# Side-chain choices in a minibinder against a Nostoc SET domain protein

A loop glutamate stands out at this site on a SET domain-containing protein from an unclassified Nostoc, placing a negative charge beside a patch of leucine and valine. A 79-residue minibinder faces that surface with its second and third helices. All structures and binding outcomes here come from computation, with nothing measured.

Target sequence: MLTPEDIEKFINNAPKCEVRQSGIDGYGLFAKELILEAEQIIDFSFPHFYQEVRYADQTDEFLREGKFIGISEEICLTAEGSTKFAAVNHSRNPNAVVDLEKRQVFALIDIQPNEEITIDVRLEPMSERAKQFSPWL

Starting binder: QPTNREVSPAERRALERVRRELRRAVGGVEGLSADEIKEALFQLALNAKDIKEIFKYLKMGRVVARAAQNKKAFAIVNQ

Folding the sequences together gives this model.
Amino acid sequence: MLTPEDIEKFINNAPKCEVRQSGIDGYGLFAKELILEAEQIIDFSFPHFYQEVRYADQTDEFLREGKFIGISEEICLTAEGSTKFAAVNHSRNPNAVVDLEKRQVFALIDIQPNEEITIDVRLEPMSERAKQFSPWL
Amino acid sequence: QPTNREVSPAERRALERVRRELRRAVGGVEGLSADEIKEALFQLALNAKDIKEIFKYLKMGRVVARAAQNKKAFAIVNQ
């Protein structure tokens, strides 16, 4: 059962962050205030707002756009509209990590205001076909 | 263009802890480049059994990346 509180939590699922133009790639997610090591940054544990889809059923355009969240080599999550998590950029020296069991993103170290949130996308599950659209990894 | 600055006692202790953990996790790291060490840590994170291990290896990777910017710091890690 979806409540107004559930909808509000999904809309504001990274309350200490905002989307800004990135020096890495396009737009990125940035801290508005201090985020402490091990603190939750993003909560994507509301599966009612996500659709589980098979990578094999998706178009090349969908895979190239890269706004999905991989949960296995066969299945990813998609949501209608833009989410703050979709703005998170890749780094091989990340300051955040994804916990797929909890469906949350946590800080690896203190993140200062105005720092960009990054994860290492190579740790996230993707089909072999999806990986071919992300050669920069 | 790494620097060659002196390493504070606190930083030295942190780097020596990382070296010990690297030897425990990866085996001998003597002579490996920073990129090779970071790659080994990434493979450990990829194969880790829980989030606590992933967190540990990624944090160690950040320490190695920072140490690589200072020749004296990296020498401590790579002993």
């Amino acid at each position: 059962m979806l409540t107004p509180e559930d909808i509000e939590k999904f809309i504001n699922n990274a309350p200490k962050c905002e989307v800004r133009q990135s020096g890495i790639d396009g737009y990125g997610l940035f801290a508005k205030e201090l985020i402490l090591e091990a603190e939750q940054i993003i909560d994507f544990s509301f599966p009612h707002f996500y659709q589980e889809v098979r990578y094999a059923d998706q178009t090349d355009e969908f895979l190239r756009e890269g706004k999905f969240i991989g949960i296995s080599e066969e299945i990813c999550l998609t949501a209608e509209g833009s989410t703050k998590f979709a703005a998170v950029n890749h780094s091989r020296n990340p300051n955040a990590v994804v916990d797929l069991e909890k469906r949350q993103v946590f800080a690896l170290i203190d993140i200062q205001p105005n720092e960009e949130i990054t994860i290492d996308v190579r740790l996230e599950p993707m089909s072999e076909r999806a990986k071919q659209f992300s050669p920069w990894l | 263009q790494p620097t060659n600055r002196e390493v504070s006692p606190a930083e030295r202790r942190a780097l020596e802890r990382v070296r010990r953990e690297l030897r425990r996790a990866v085996g001998g790291v003597e002579g490996l480049s920073a990129d090779e060490i970071k790659e080994a840590l990434f493979q450990l994170a990829l194969n880790a059994k829980d989030i606590k291990e992933i967190f540990k290896y990624l944090k160690m990777g950040r320490v190695v990346a920072r140490a690589a910017q200072n020749k004296k710091a990296f020498a401590i890690v790579n002993q």

Initially, binder Phe42 and Leu46 on helix 2 meet target Leu123, while helix 3 presents Ile51, Phe55, Leu58, Lys59 and Arg62. Mutations are always in the binder, and each variant is compared with its parent, the best design so far.

## Lys59Glu

Lys59Glu gives a large predicted loss. The lysine forms a salt bridge with target Glu37, so reversing its charge probably turns attraction into repulsion. The variant has no reliable docked structure.

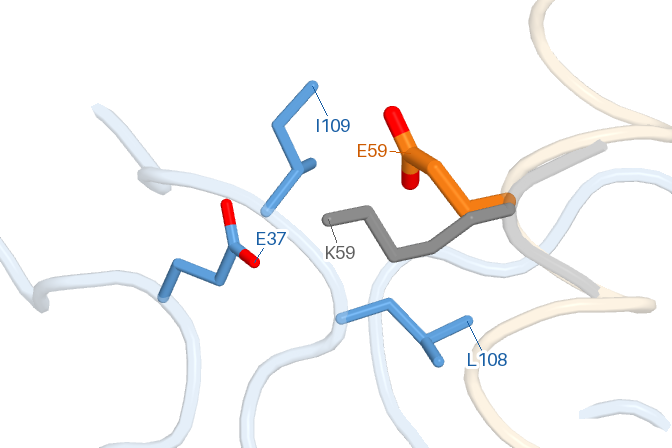
Lys59Glu overlaid on the parent's pose near target Glu37, with the old side chain gray, the new one orange and target residues blue. Throughout, dashed lines are the polar contacts of just the one model drawn; the discussion ignores those that don't recur across predictions.

## Ile51Leu

Predicted affinity decreases with Ile51Leu. Isoleucine rests against Asp99 on a target strand, whereas leucine meets target Phe106 instead. The two are the same size, which suggests that branching matters here.

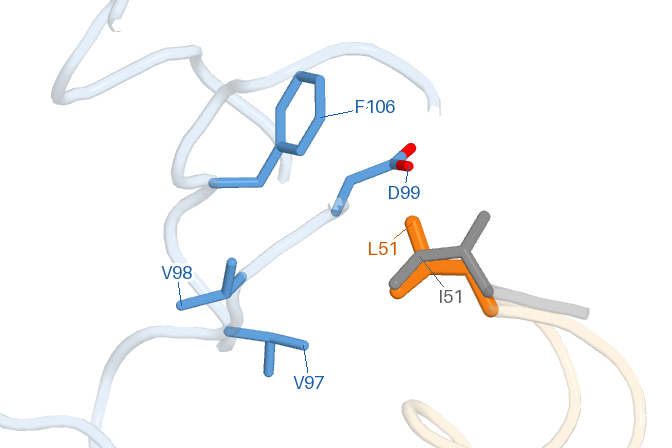
Ile51Leu beside target Asp99 and Phe106.

## Arg62Tyr + Arg66Ala

Arg62Tyr + Arg66Ala brings a predicted gain and becomes the parent. Tyrosine gives up arginine's hydrogen bonds to the backbone of target Asn93 and Pro94, and lies against target Asn95 and Ile109. Position 66 makes no lasting contact either way.

Elsewhere, binder Lys38 gains a hydrogen bond to target Asn93, while binder Phe55 and Lys59 add packing against target Ala107 and Glu37, respectively. The whole interface may sit more snugly, but neither mutation can be credited alone.

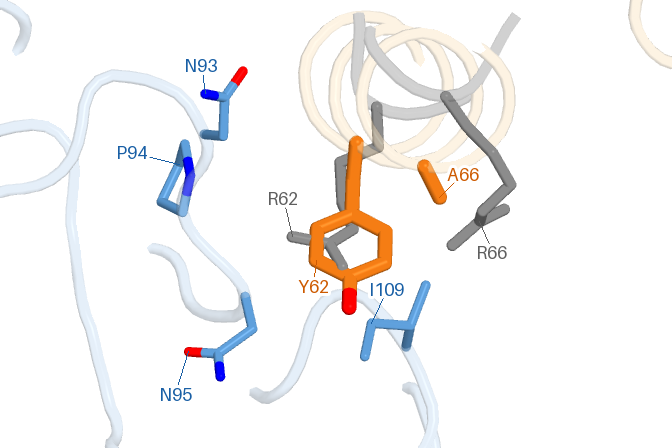
Arg62Tyr + Arg66Ala with target Asn93, Pro94, Asn95 and Ile109.

## Lys38Glu + Leu58Val

With Lys38Glu + Leu58Val, predicted affinity is far lower, and the binder's placement becomes uncertain. Glutamate cannot donate lysine's hydrogen bond to target Asn93. Valine may also be too short to span target Val97, Leu108 and Leu123 as leucine does.

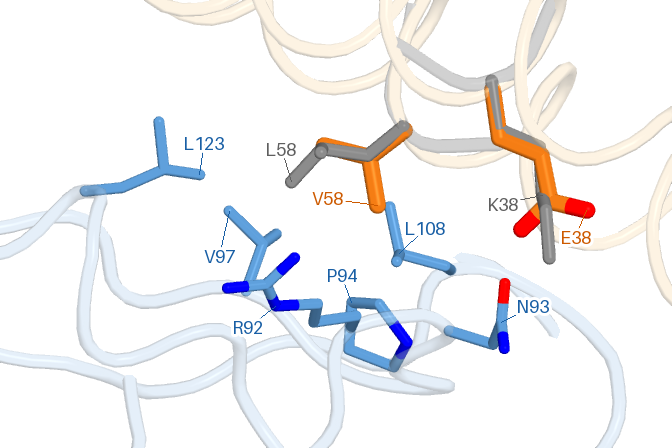
Lys38Glu + Leu58Val overlaid on the parent's pose near target Asn93, Val97, Leu108 and Leu123.

## Phe55Met

Phe55Met causes a large predicted loss, leaving no dependable binding mode. The parent's ring contacts target Glu37, Ala38, Ala107 and Leu108. Methionine is also hydrophobic, but its flexible chain probably cannot replace that broad, rigid face.

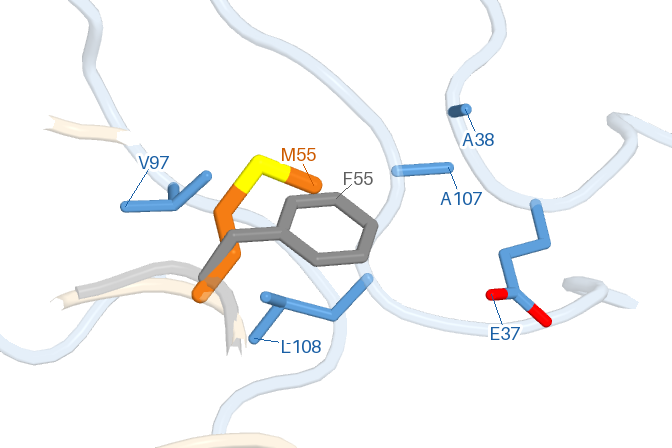
Phe55Met among target Glu37, Ala38, Ala107 and Leu108.

## Ile51Arg

Predicted affinity decreases sharply with Ile51Arg. Arginine might look like a natural partner for target Asp99, yet no convincing complex forms. Isoleucine's contact with that aspartate seems to depend on compact shape, which a long charged chain lacks.

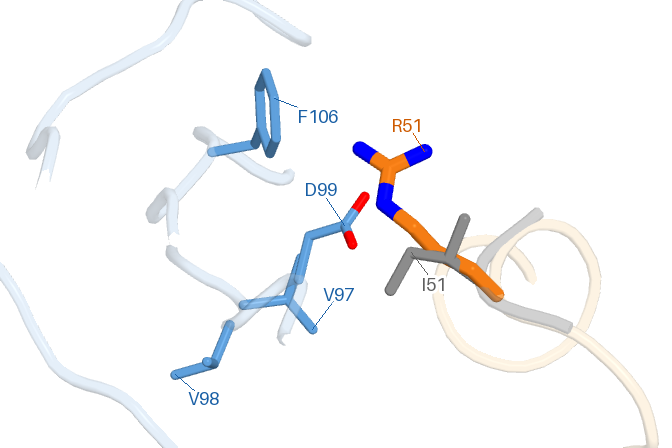
Ile51Arg near target Val97, Asp99 and Phe106.

## Ile54Val + Phe55Leu

Ile54Val + Phe55Leu produces a steep predicted loss and an unresolved pose. Binder Ile54 only grazes target Val97 and Leu123, so removing the well-packed ring at 55 is the likelier cause. That fits Phe55Met, although this pair does not separate the effects.

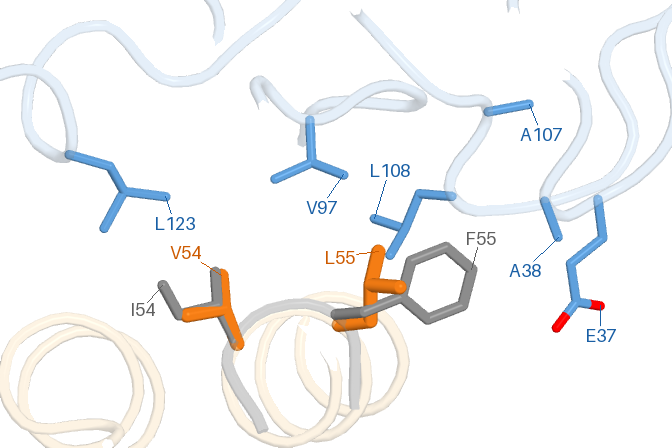
Ile54Val + Phe55Leu with target Glu37, Val97, Leu108 and Leu123.

## Phe42Arg + Phe55Trp

Predicted affinity is much lower for Phe42Arg + Phe55Trp, which cannot be placed reliably. Binder Phe42 lies against target Asp120, Arg122 and Leu123, where arginine would sacrifice aromatic packing and approach another positive charge. Tryptophan may meanwhile overfill the space at 55.

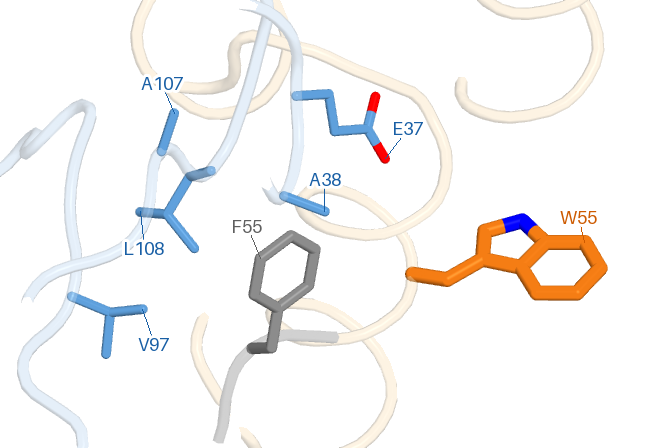
Phe55Trp overlaid on the parent's pose near target Glu37, Ala38 and Leu108.

## Lys38Arg

Predicted affinity increases with Lys38Arg, which is carried forward. This helix 2 position trades its hydrogen bond to target Asn93 for one to the backbone of target Arg92. Arginine's longer reach and extra donors plausibly suit that loop, even though binder Ala65 loses contact with target Asn93.

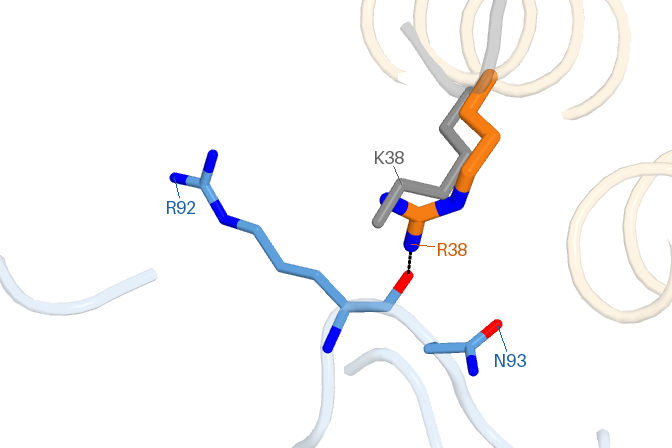
Lys38Arg beside target Arg92 and Asn93.

## Arg38Pro + Phe42Ile

Arg38Pro + Phe42Ile leads to a large predicted loss, with no trustworthy pose. Proline cannot donate the hydrogen bond to target Arg92 and may distort helix 2. Isoleucine probably covers target Arg122 and Leu123 less well than a ring.

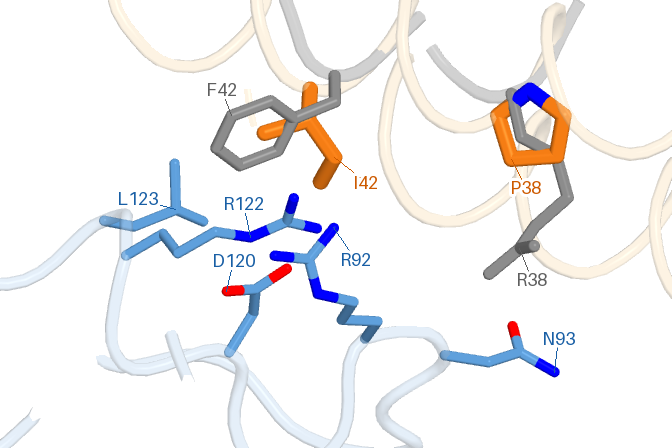
Arg38Pro + Phe42Ile with target Arg92, Asn93, Arg122 and Leu123.

## Ile54Phe + Tyr62Thr

For Ile54Phe + Tyr62Thr, predicted affinity falls steeply and the docking is uncertain. Threonine may not reach target Ile109 as tyrosine does, while a rigid ring at 54 could crowd target Val97 and Leu123.

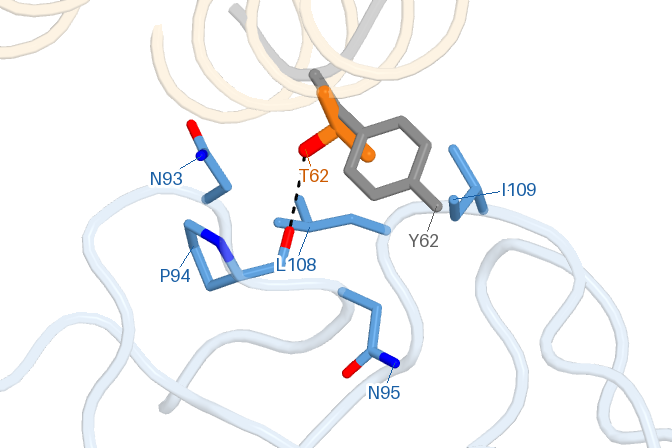
Tyr62Thr near target Asn93, Asn95 and Ile109.

## Tyr62Trp

Tyr62Trp makes predicted affinity far lower. Tryptophan keeps the contact with target Ile109, adds target Asn93, Pro94 and Leu108, and hydrogen bonds to the Pro94 backbone. However, binder Arg38 switches from target Arg92 to Asn93, and binder Phe55 loses target Ala107. The larger ring may win its local contacts at the expense of the fit elsewhere.

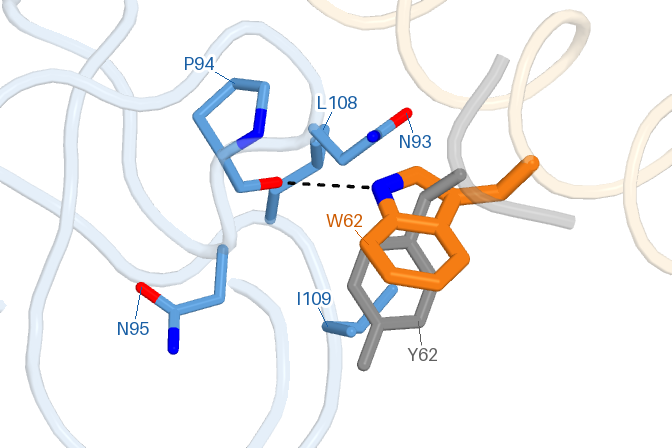
Tyr62Trp with target Asn93, Pro94, Leu108 and Ile109.

## Phe42Gln + Lys59Tyr

Phe42Gln + Lys59Tyr shows a large predicted loss and settles into no clear binding mode. It removes both the ring against target Arg122 and Leu123 and the charge paired with target Glu37. Either could be responsible.

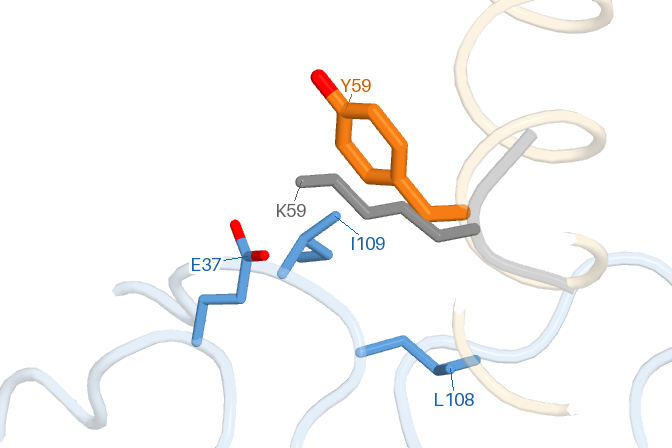
Lys59Tyr overlaid on the parent's pose near target Glu37 and Leu108.

## Arg38Lys + Gly61Ser

Predicted affinity decreases greatly with Arg38Lys + Gly61Ser. Lysine loses the bond to target Arg92 and merely brushes target Asn93. Serine lacks glycine's faint contact with that asparagine, and binder Phe55 loses target Ala107. Undoing Lys38Arg probably explains part of the drop, and added bulk at 61 may contribute.

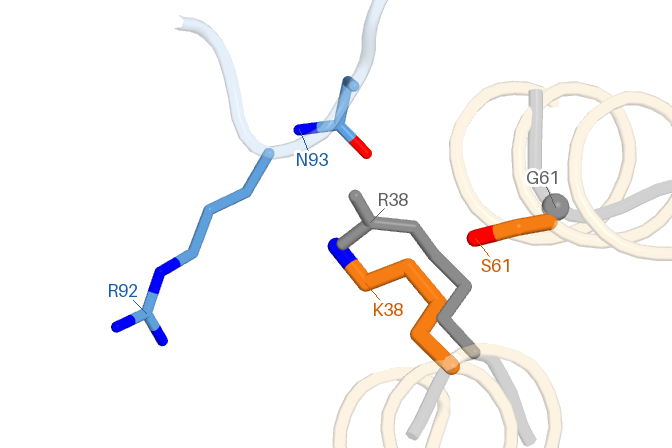
Arg38Lys + Gly61Ser beside target Arg92 and Asn93.

## Ser33Thr + Gln43Leu

Ser33Thr + Gln43Leu results in a large predicted loss. Neither loop position 33 nor helix 2 position 43 touches the target consistently, before or after, so the contacts do not explain this result.

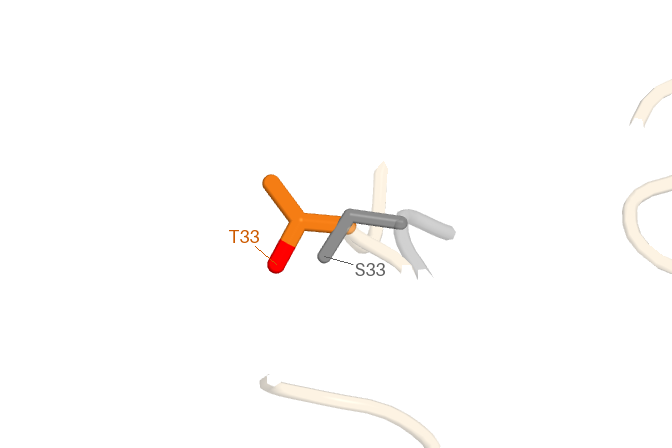
Ser33Thr, with no target residue near enough to draw.

## Phe42Glu + Leu46Phe

With Phe42Glu + Leu46Phe, predicted affinity is much lower, and no credible pose emerges. Both parent residues lean on target Leu123. Glutamate would put a charge against that nonpolar side chain, and phenylalanine at 46 may be too bulky.

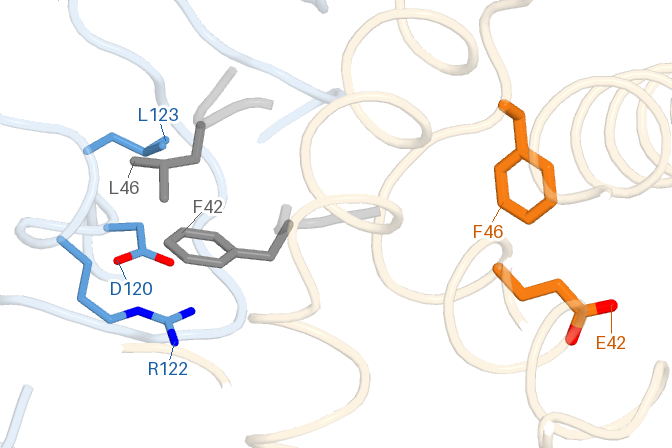
Phe42Glu + Leu46Phe overlaid on the parent's pose near target Asp120, Arg122 and Leu123.

## Ile54Arg + Tyr62Arg

Ile54Arg + Tyr62Arg yields a predicted gain and is kept. Where isoleucine only skims target Val97 and Leu123, Arg54 packs against both, presumably through its long aliphatic stem. Arg62 restores the backbone hydrogen bonds to target Asn93 and Pro94 while still touching Ile109, and binder Lys59 adds contact with target Leu108. The benefit could come from either mutation or both.

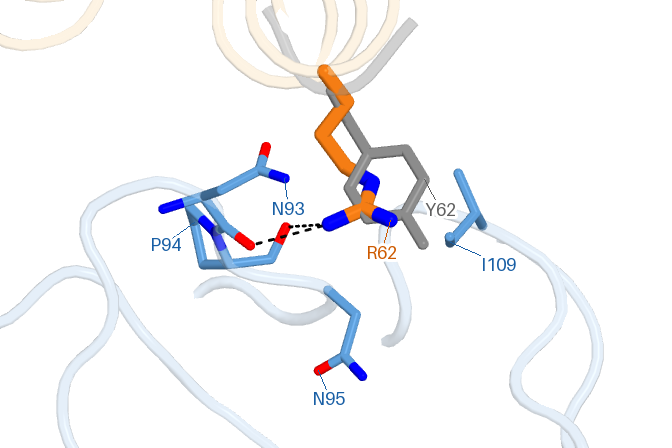
Tyr62Arg with target Asn93, Pro94, Asn95 and Ile109.

## What this target wants from a binder

The best design overall carries Lys38Arg + Ile54Arg + Arg66Ala, with position 62 back at arginine. Its predicted affinity is far higher than that of the starting binder, and its interface is modelled with confidence.

Final binder: QPTNREVSPAERRALERVRRELRRAVGGVEGLSADEIREALFQLALNAKDIKERFKYLKMGRVVAAAAQNKKAFAIVNQ

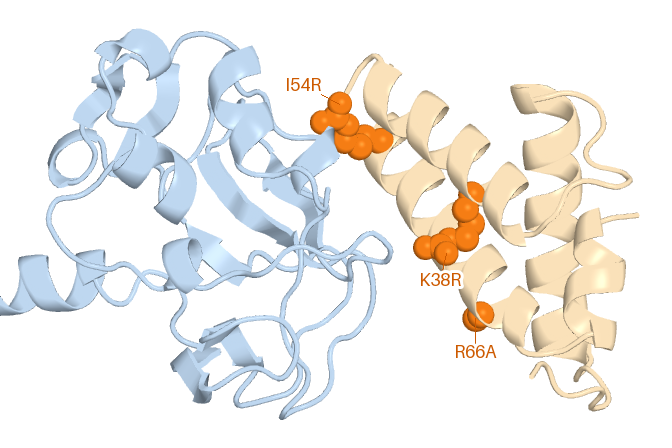
The final complex, with the target pale blue, the binder pale orange and side chains that differ from the start as orange spheres.

The predictions favor a closely fitted hydrophobic center: binder Phe42 and Leu46 against target Leu123, binder Phe55 and Leu58 against target Leu108, and binder Ile51 against target Asp99. Single mutations support Phe55 and Ile51, while evidence for the others comes from paired changes.

Around that center, they favor long, positively charged side chains. Binder Lys59 pairs with target Glu37, and binder Arg38 and Arg62 hydrogen bond to the target loop backbone from Arg92 to Pro94. Binder Arg54 reaches target Val97 and Leu123. Tyrosine is also accommodated at 62.

The predictions argue against a negative charge at 59, leucine or arginine at 51, tryptophan at 62, and replacing either interface phenylalanine. Extra contacts at one position are best judged alongside what the rest of the interface gives up.